The target was a lipocalin family protein from an unclassified Hymenobacter, possibly a single domain of it. Its site combined largely hydrophobic strand residues with the surrounding loops, and the binder was a nanobody.

Target sequence: MKLLYASLLLCSISACKPDKDAGPAIIVGRWQLTSVECYCVPSPTPNVAVEFKADGSVVFYKDNKEEARGTYAFTTGKTPCSPNDVPVLELKTSSAFPSGSPAYTIKPSELVIDYGLCVDLFRMTYRRD

Starting nanobody: QVQLVETGGGLVQPGGSLKLSCAASGSISSMFLLGWYRQAPGKQRELVATMIGSFYQNSEDSVKGRFTISRDNAKNTVYLQMNSLKPEDTAVYYCNAIDFKGYPRYYWGQGTQVTVSS

Structure prediction before any mutation:
């Protein structure tokens, strides 16, 4: 049979999906809150940390005690600051840690989660622990 | 849609205390920016206290140490505990909540009068 042998191999290529749906693996780890920018009464930055685990769970700490748990996922969606779908960090947590689908920026040692500073909400900046 | 109704205002002597309540007609458990504002006669409305989740709260300098914002998610209620009241605290007090599920939704109450006089 001179059927294109490569065609059967291309069917297995379904495992070659772009990694952009998987989201940035560098979020995994523990991050210490370093600032909150908000339309709010200014206060000293609280002792808050967030831990993103490889299994998709997230743990929130206040004063070194676990305060809440949840799940996270990378997806696309609209934000108060963008009329078009953009990459968002979907958070499903208790009321102790803000839920929603904020925009984000991740660098090796800096995580920014923006709930809508452009519309006078708030933006949280973390440093890797 | 959430509606907010403030209660607990009234007449109080200087040095007294009041606890304001802001009852919500829907769940506030996902609301992550809560605030109390006040407006004295002839003045602009001013932010008094803010709460984000359970981890970030503060009060304006003029009321710091005297006023504390809190919430009870089971009762769908936001509170403002006001201690050591002064005549300059006389104002209409408004609660505010911002719910964020993709888009911000802003909710305001109609206000409750607090009068502090000797």
């Amino acid at each position: 049979m001179k059927l294109l042998y490569a065609s059967l191999l291309l069917c297995s290529i379904s495992a070659c999906k772009p990694d952009k749906d998987a989201g940035p693996a560098i979020i995994v780890g523990r991050w210490q809150l370093t600032s909150v920018e908000c339309y709010c009464v200014p206060s000293p930055t609280p002792n808050v940390a967030v831990e993103f685990k490889a299994d998709g769970s997230v743990v929130f700490y206040k004063d070194n005690k676990e305060e809440a748990r949840g799940t996270y996922a990378f997806t696309t969606g609209k934000t108060p600051c963008s009329p078009n779908d953009v990459p968002v960090l979907e958070l499903k947590t208790s009321s102790a840690f803000p839920s929603g689908s904020p925009a984000y920026t991740i660098k090796p040692s800096e995580l920014v989660i923006d709930y809508g500073l452009c519309v006078d909400l708030f933006r949280m900046t973390y440093r890797r622990d | 849609q959430v509606q907010l109704v403030e209660t607990g205002g009234g007449l109080v002597q200087p040095g007294g205390s009041l606890k304001l309540s802001c009852a919500a007609s829907g769940s506030i458990s996902s609301m992550f920016l809560l605030g109390w504002y006040r407006q004295a006669p002839g003045k602009q409305r001013e932010l008094v206290a803010t709460m984000i989740g359970s981890f970030y709260q503060n009060s304006e300098d003029s009321v710091k140490g005297r006023f504390t914002i809190s919430r009870d998610n089971a009762k769908n209620t936001v509170y403002l505990q006001m201690n050591s009241l002064k005549p300059e605290d006389t104002a209409v007090y408004y609660c505010n909540a911002i719910d964020f599920k993709g888009y911000p939704r802003y909710y305001w109450g109609q206000g409750t009068q607090v009068t502090v006089s000797s």

Every structure and binding outcome here was computed, and none was measured. Numbering is sequential along each chain, with no antibody scheme applied. Each step mutated the incumbent, the best design so far.

Step 1 made I52L in CDR2, where isoleucine lay against target F122. The variant was predicted to bind more weakly than the incumbent and was dropped. It could not be placed reliably on the target. Since both residues are hydrophobic and equally large, the position of the branch may have mattered.

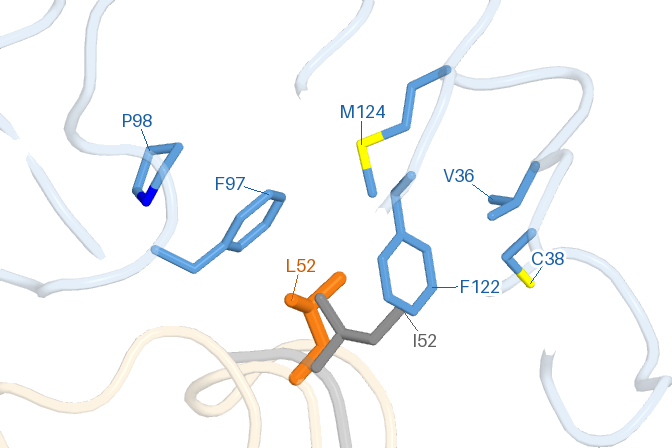
I52L near target V36, C38, F97, P98, F122 and M124, with the old side chain gray, the new one orange and target residues blue. The close-ups each come from a single predicted structure, whose polar contacts are dashed; the discussion ignores those that don't recur across predictions.

Step 2 made L33T in CDR1, where leucine grazed target Y39 and L121. The mutation seemed to diminish predicted affinity greatly and was discarded. No dependable binding geometry emerged, and leucine's faint contacts did not explain so large a loss.

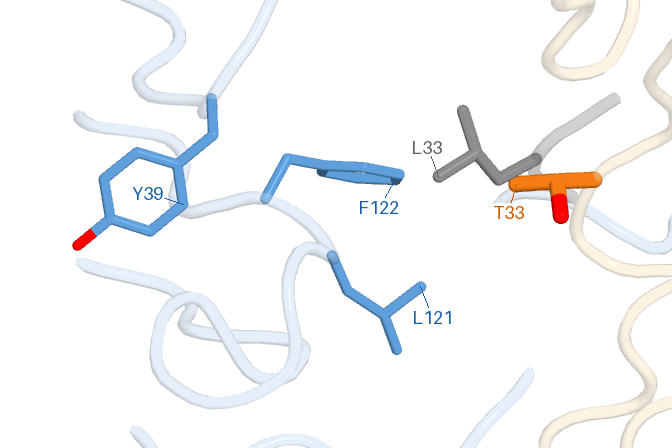
L33T beside target Y39, L121 and F122.

Step 3 paired S29Y and F32L in CDR1. Serine had brushed target S95, while phenylalanine rested on P98, Y115 and F122. The binder bearing both outperformed the incumbent in the prediction and replaced it. Y29 lay against target S94 and S95 and hydrogen-bonded to the S94 backbone, L32 met target L121 and F122, and binder F100 gained target T79. Better loop coverage or a better hydrophobic fit could have helped, but neither mutation was tested alone.

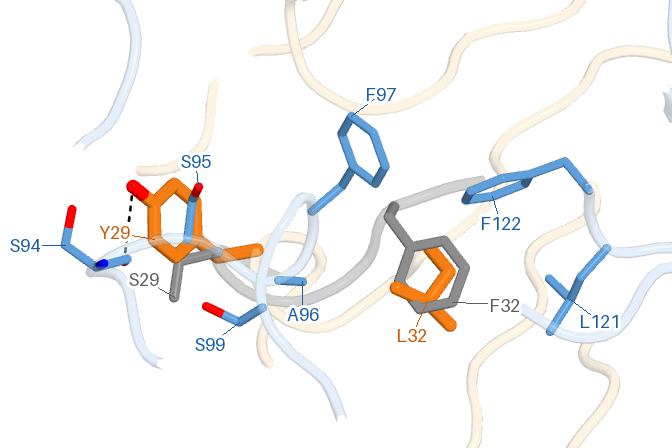
S29Y and F32L among target S94, S95, A96, L121 and F122.

Step 4 applied L33T to the new incumbent, whose leucine lightly touched target Y39, D120 and L121. Binding was expected to decrease, so leucine stayed. T33 contacted target F122, and binder Y29 added target A96. These gains did not explain the loss; perhaps a smaller, polar, beta-branched residue supported CDR1 less well.

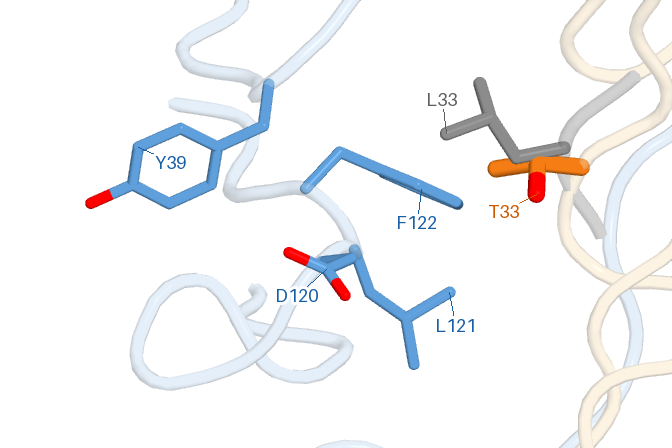
L33T beside target Y39, D120, L121 and F122.

Step 5 combined L33I with S54R in CDR2. Leucine skimmed target Y39, D120 and L121, while serine hydrogen-bonded to target E67 and, through its backbone, K62. With both applied, predicted binding was sharply reduced, and the pair was rejected. The model found no reliable arrangement. Beta-branching at 33 or arginine's bulk and charge near target K62 might have been responsible.

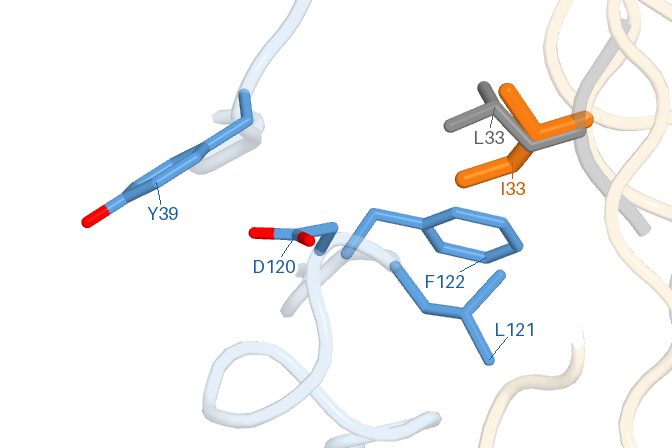
L33I overlaid on the incumbent's pose, near target Y39, D120, L121 and F122.

Step 6 made I52T, where isoleucine now touched target F97 and F122. The modelled complex weakened greatly, and isoleucine was retained. The variant's placement was uncertain. Threonine keeps the beta branch but is smaller and polar, so together with I52L this suggested that both shape and hydrophobic bulk counted.

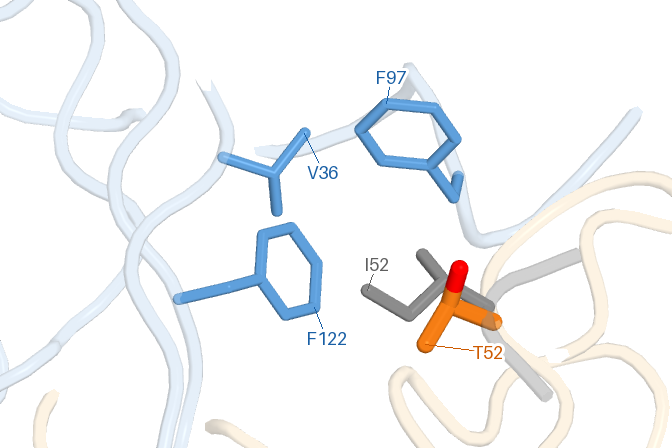
I52T overlaid on the incumbent's pose, near target V36, F97 and F122.

Step 7 paired S30K in CDR1 with Y56F in CDR2. Serine grazed target A96; tyrosine contacted target V36, C40, S43 and P46 and hydrogen-bonded to the V41 and S43 backbone. The variant was predicted to bind more weakly and was set aside. K30 remained marginal, F56 kept only target V36 and P46, and binder Y29 lost target S94 and S95. Removing the tyrosine hydroxyl plausibly loosened the hold on the loop, although lysine's share was unresolved.

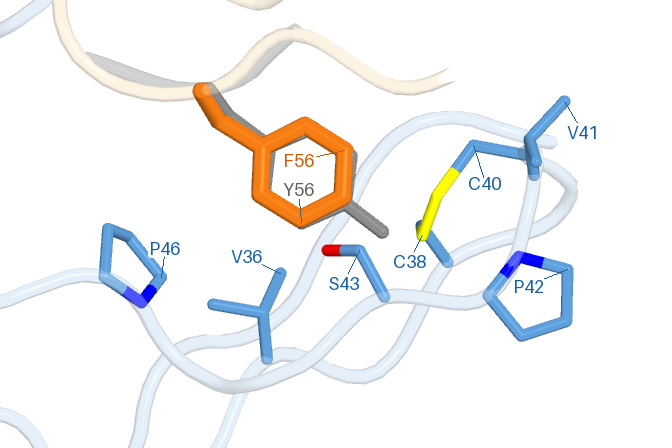
Y56F with target V36, C40, V41, S43 and P46.

Step 8 made N58S in CDR2, where asparagine touched target V41 and S43 and hydrogen-bonded to the P42 backbone. The mutation seemed to enhance predicted affinity and was carried forward. Serine preserved those interactions, and binder I52 gained target M124. The shorter side chain may have made the same bond while letting CDR2 settle more comfortably.

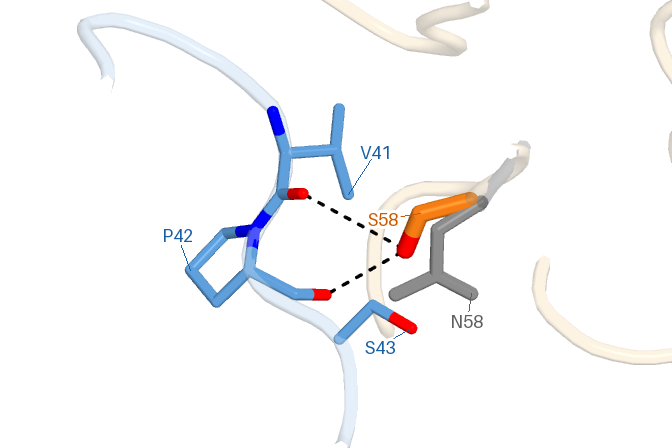
N58S against target V41, P42 and S43.

Step 9 made G53L at a CDR2 glycine with no persistent target contact. The binder bearing it was computed to underperform the incumbent by a wide margin and was dropped. L53 reached target P98, F122 and M124, and other contacts appeared, but binder T50 lost its packing and hydrogen bond with target V41, and binder I52 lost target F97. The added bulk probably displaced CDR2.

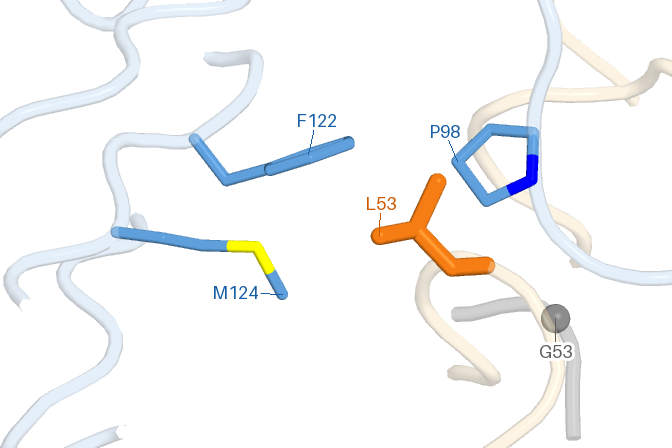
G53L near target P98, F122 and M124.

Step 10 made P104V in CDR3, where proline rested on target V119. Binding was expected to increase, and the variant became the incumbent. Valine contacted target P80 instead. Binder L32 gained target Y115 and binder S54 formed a backbone-to-backbone hydrogen bond with target A96, though binder I52 lost target F97 and M124. Releasing proline's backbone constraint may have allowed the interface to reseat.

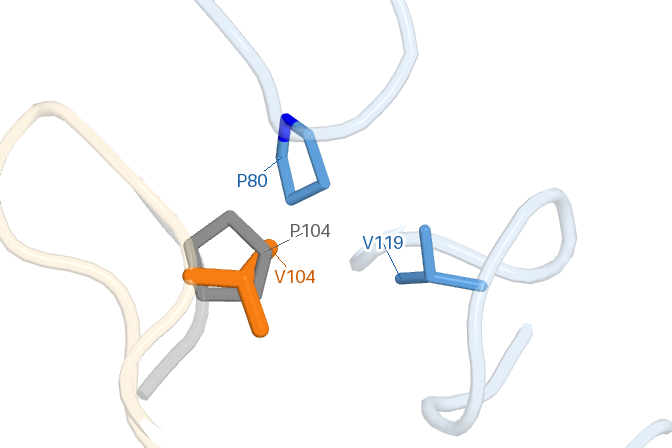
P104V with target P80 and V119.

Step 11 applied G53L to this incumbent, whose glycine just reached target A96. Predicted binding was greatly reduced, so glycine stayed. Leucine again met target P98, F122 and M124, but binder L47 lost target C40 and V41, and binder T50 lost C40. In both backgrounds, new contacts apparently came at the expense of the same target loop.

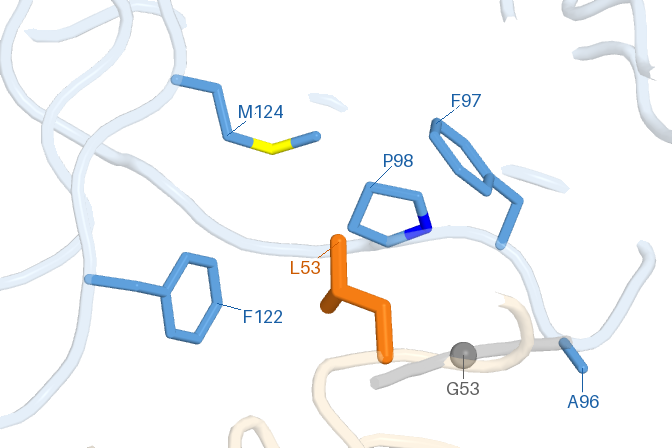
G53L among target A96, F97, P98, F122 and M124.

Step 12 returned to I52L, with isoleucine lying against target F122. The mutation weakened the modelled complex severely and was discarded. Leucine touched target C38 and F122, while binder S54 lost its backbone-to-backbone bond with target A96 and binder F55 lost target P46. The altered branching likely shifted its CDR2 neighbours.

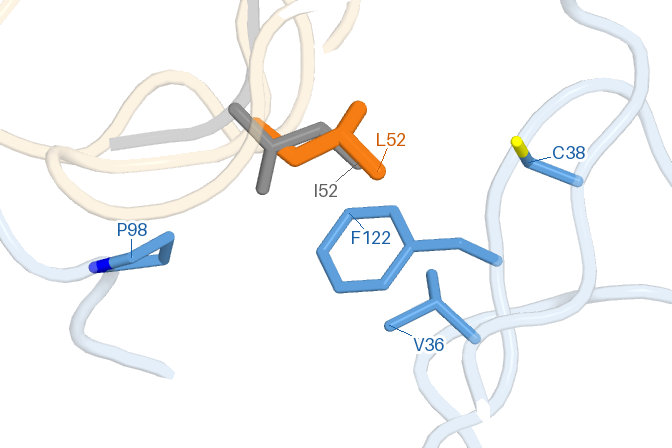
I52L near target V36, C38, P98 and F122.

Step 13 made F100Y in CDR3, where phenylalanine lay along target K78, T79 and P80. Variant and incumbent were predicted to bind about equally, and the incumbent stood. Tyrosine kept target T79 and P80 and hydrogen-bonded to the T79 backbone, but gave up K78; binder F55 lost target P46. The gains and losses presumably cancelled.

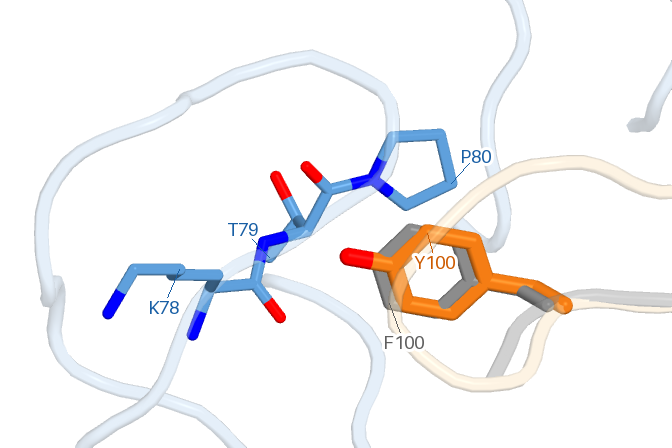
F100Y along target K78, T79 and P80.

Step 14 made Y106M in CDR3, where tyrosine leaned on target D120 and hydrogen-bonded to it. The mutation seemed to diminish predicted affinity steeply and was rejected. Methionine held no lasting contact, binder T50 lost its packing against target V41, and binder Y56 lost its bond to target S43. The lack of a hydrogen-bond donor for the aspartate was a likely cause.

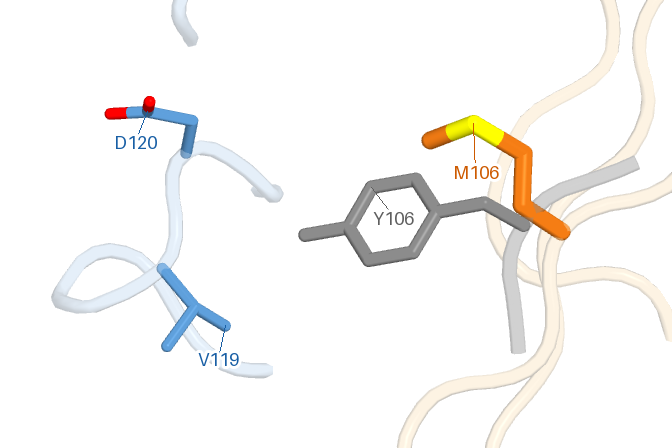
Y106M beside target V119 and D120.

Step 15 made Y106N, replacing the same partner of target D120. The binder bearing it underperformed the incumbent in the prediction, and tyrosine remained. Asparagine found no stable partner, while binder S54 lost contacts with target A96 and binder F55 lost target P98. Asparagine can donate hydrogen bonds, so tyrosine's reach probably mattered too.

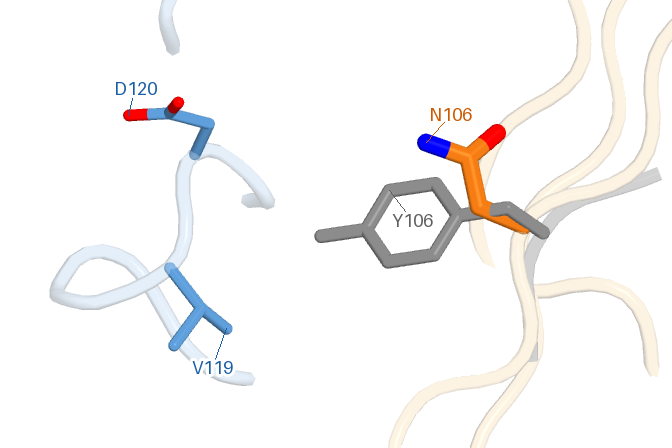
Y106N beside target V119 and D120.

Step 16 made I98V in CDR3, where isoleucine contacted target D120 and L121. Binding was expected to decrease, and the mutation was not kept. Valine retained only L121, binder S54 lost contacts with target A96, and binder F55 lost target P46. One carbon shorter, valine apparently underfilled the space.

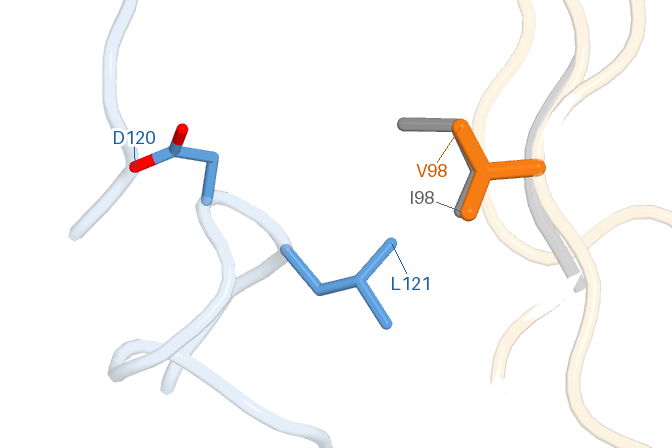
I98V against target D120 and L121.

Step 17 combined F55W and Y56N in CDR2. Phenylalanine sat among target P46, V48, F97, P98 and M124, while tyrosine touched V36, C40, S43 and P46 and bonded to the V41 and S43 backbone. With both applied, predicted binding fell sharply, and the incumbent stood. W55 traded target P98 for K62, N56 only grazed target V36 and S43, and binder S58 lost its bond to target P42. A weaker grip on that loop was a plausible cause, though tryptophan's bulk could also have contributed.

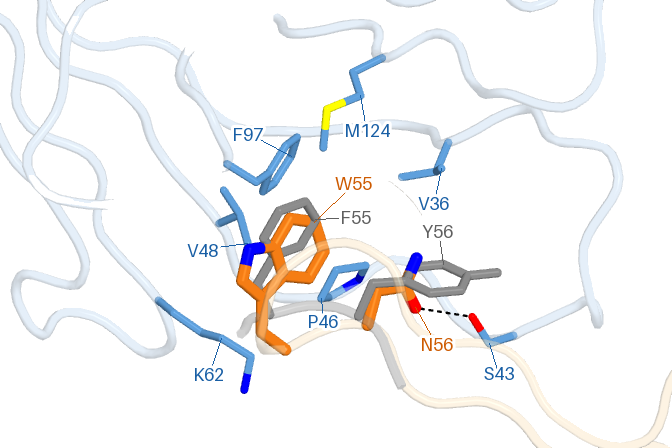
F55W and Y56N among target V36, S43, P46, V48, K62, F97 and M124.

The best design carried S29Y, F32L, N58S and P104V, and was predicted to bind far better than the start, with a confidently modelled interface.

Final nanobody: QVQLVETGGGLVQPGGSLKLSCAASGSIYSMLLLGWYRQAPGKQRELVATMIGSFYQSSEDSVKGRFTISRDNAKNTVYLQMNSLKPEDTAVYYCNAIDFKGYVRYYWGQGTQVTVSS

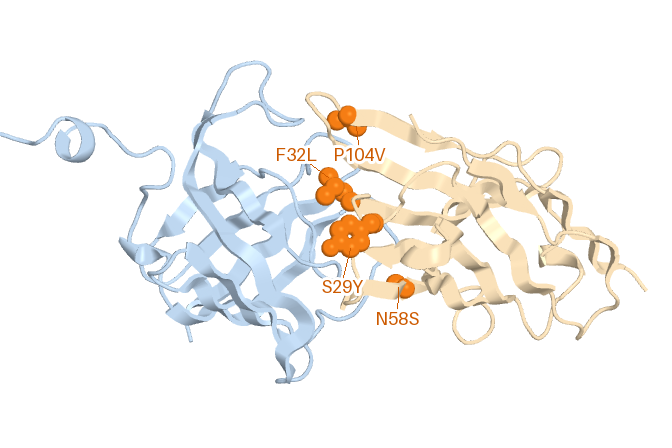
The whole final complex, with the target pale blue, the binder pale orange and the side chains that differ from the start as orange spheres.

The predictions favored an interface centred on CDR2, with isoleucine at 52 against target F122, glycine at 53, and phenylalanine at 55 on the adjoining hydrophobic patch. Hydroxyl-bearing T50, Y56 and S58 bonded to the backbone of target V41 to S43, supported by the packing of framework L47, while binder S54 engaged target E67 and A96. In CDR1, they favored Y29 and L32 as a pair, with leucine kept at 33. In CDR3, they favored isoleucine at 98, either phenylalanine or tyrosine at 100, valine over proline at 104, and tyrosine at 106 to reach target D120. They argued against reshaping 52, adding bulk at 53, putting threonine at 33, shortening 98 or replacing Y106. Replacing Y56 also looked unfavorable, though it was only tested alongside other mutations. Extra hydrophobic contacts brought no predicted benefit when the hold on target C40 and V41 slipped.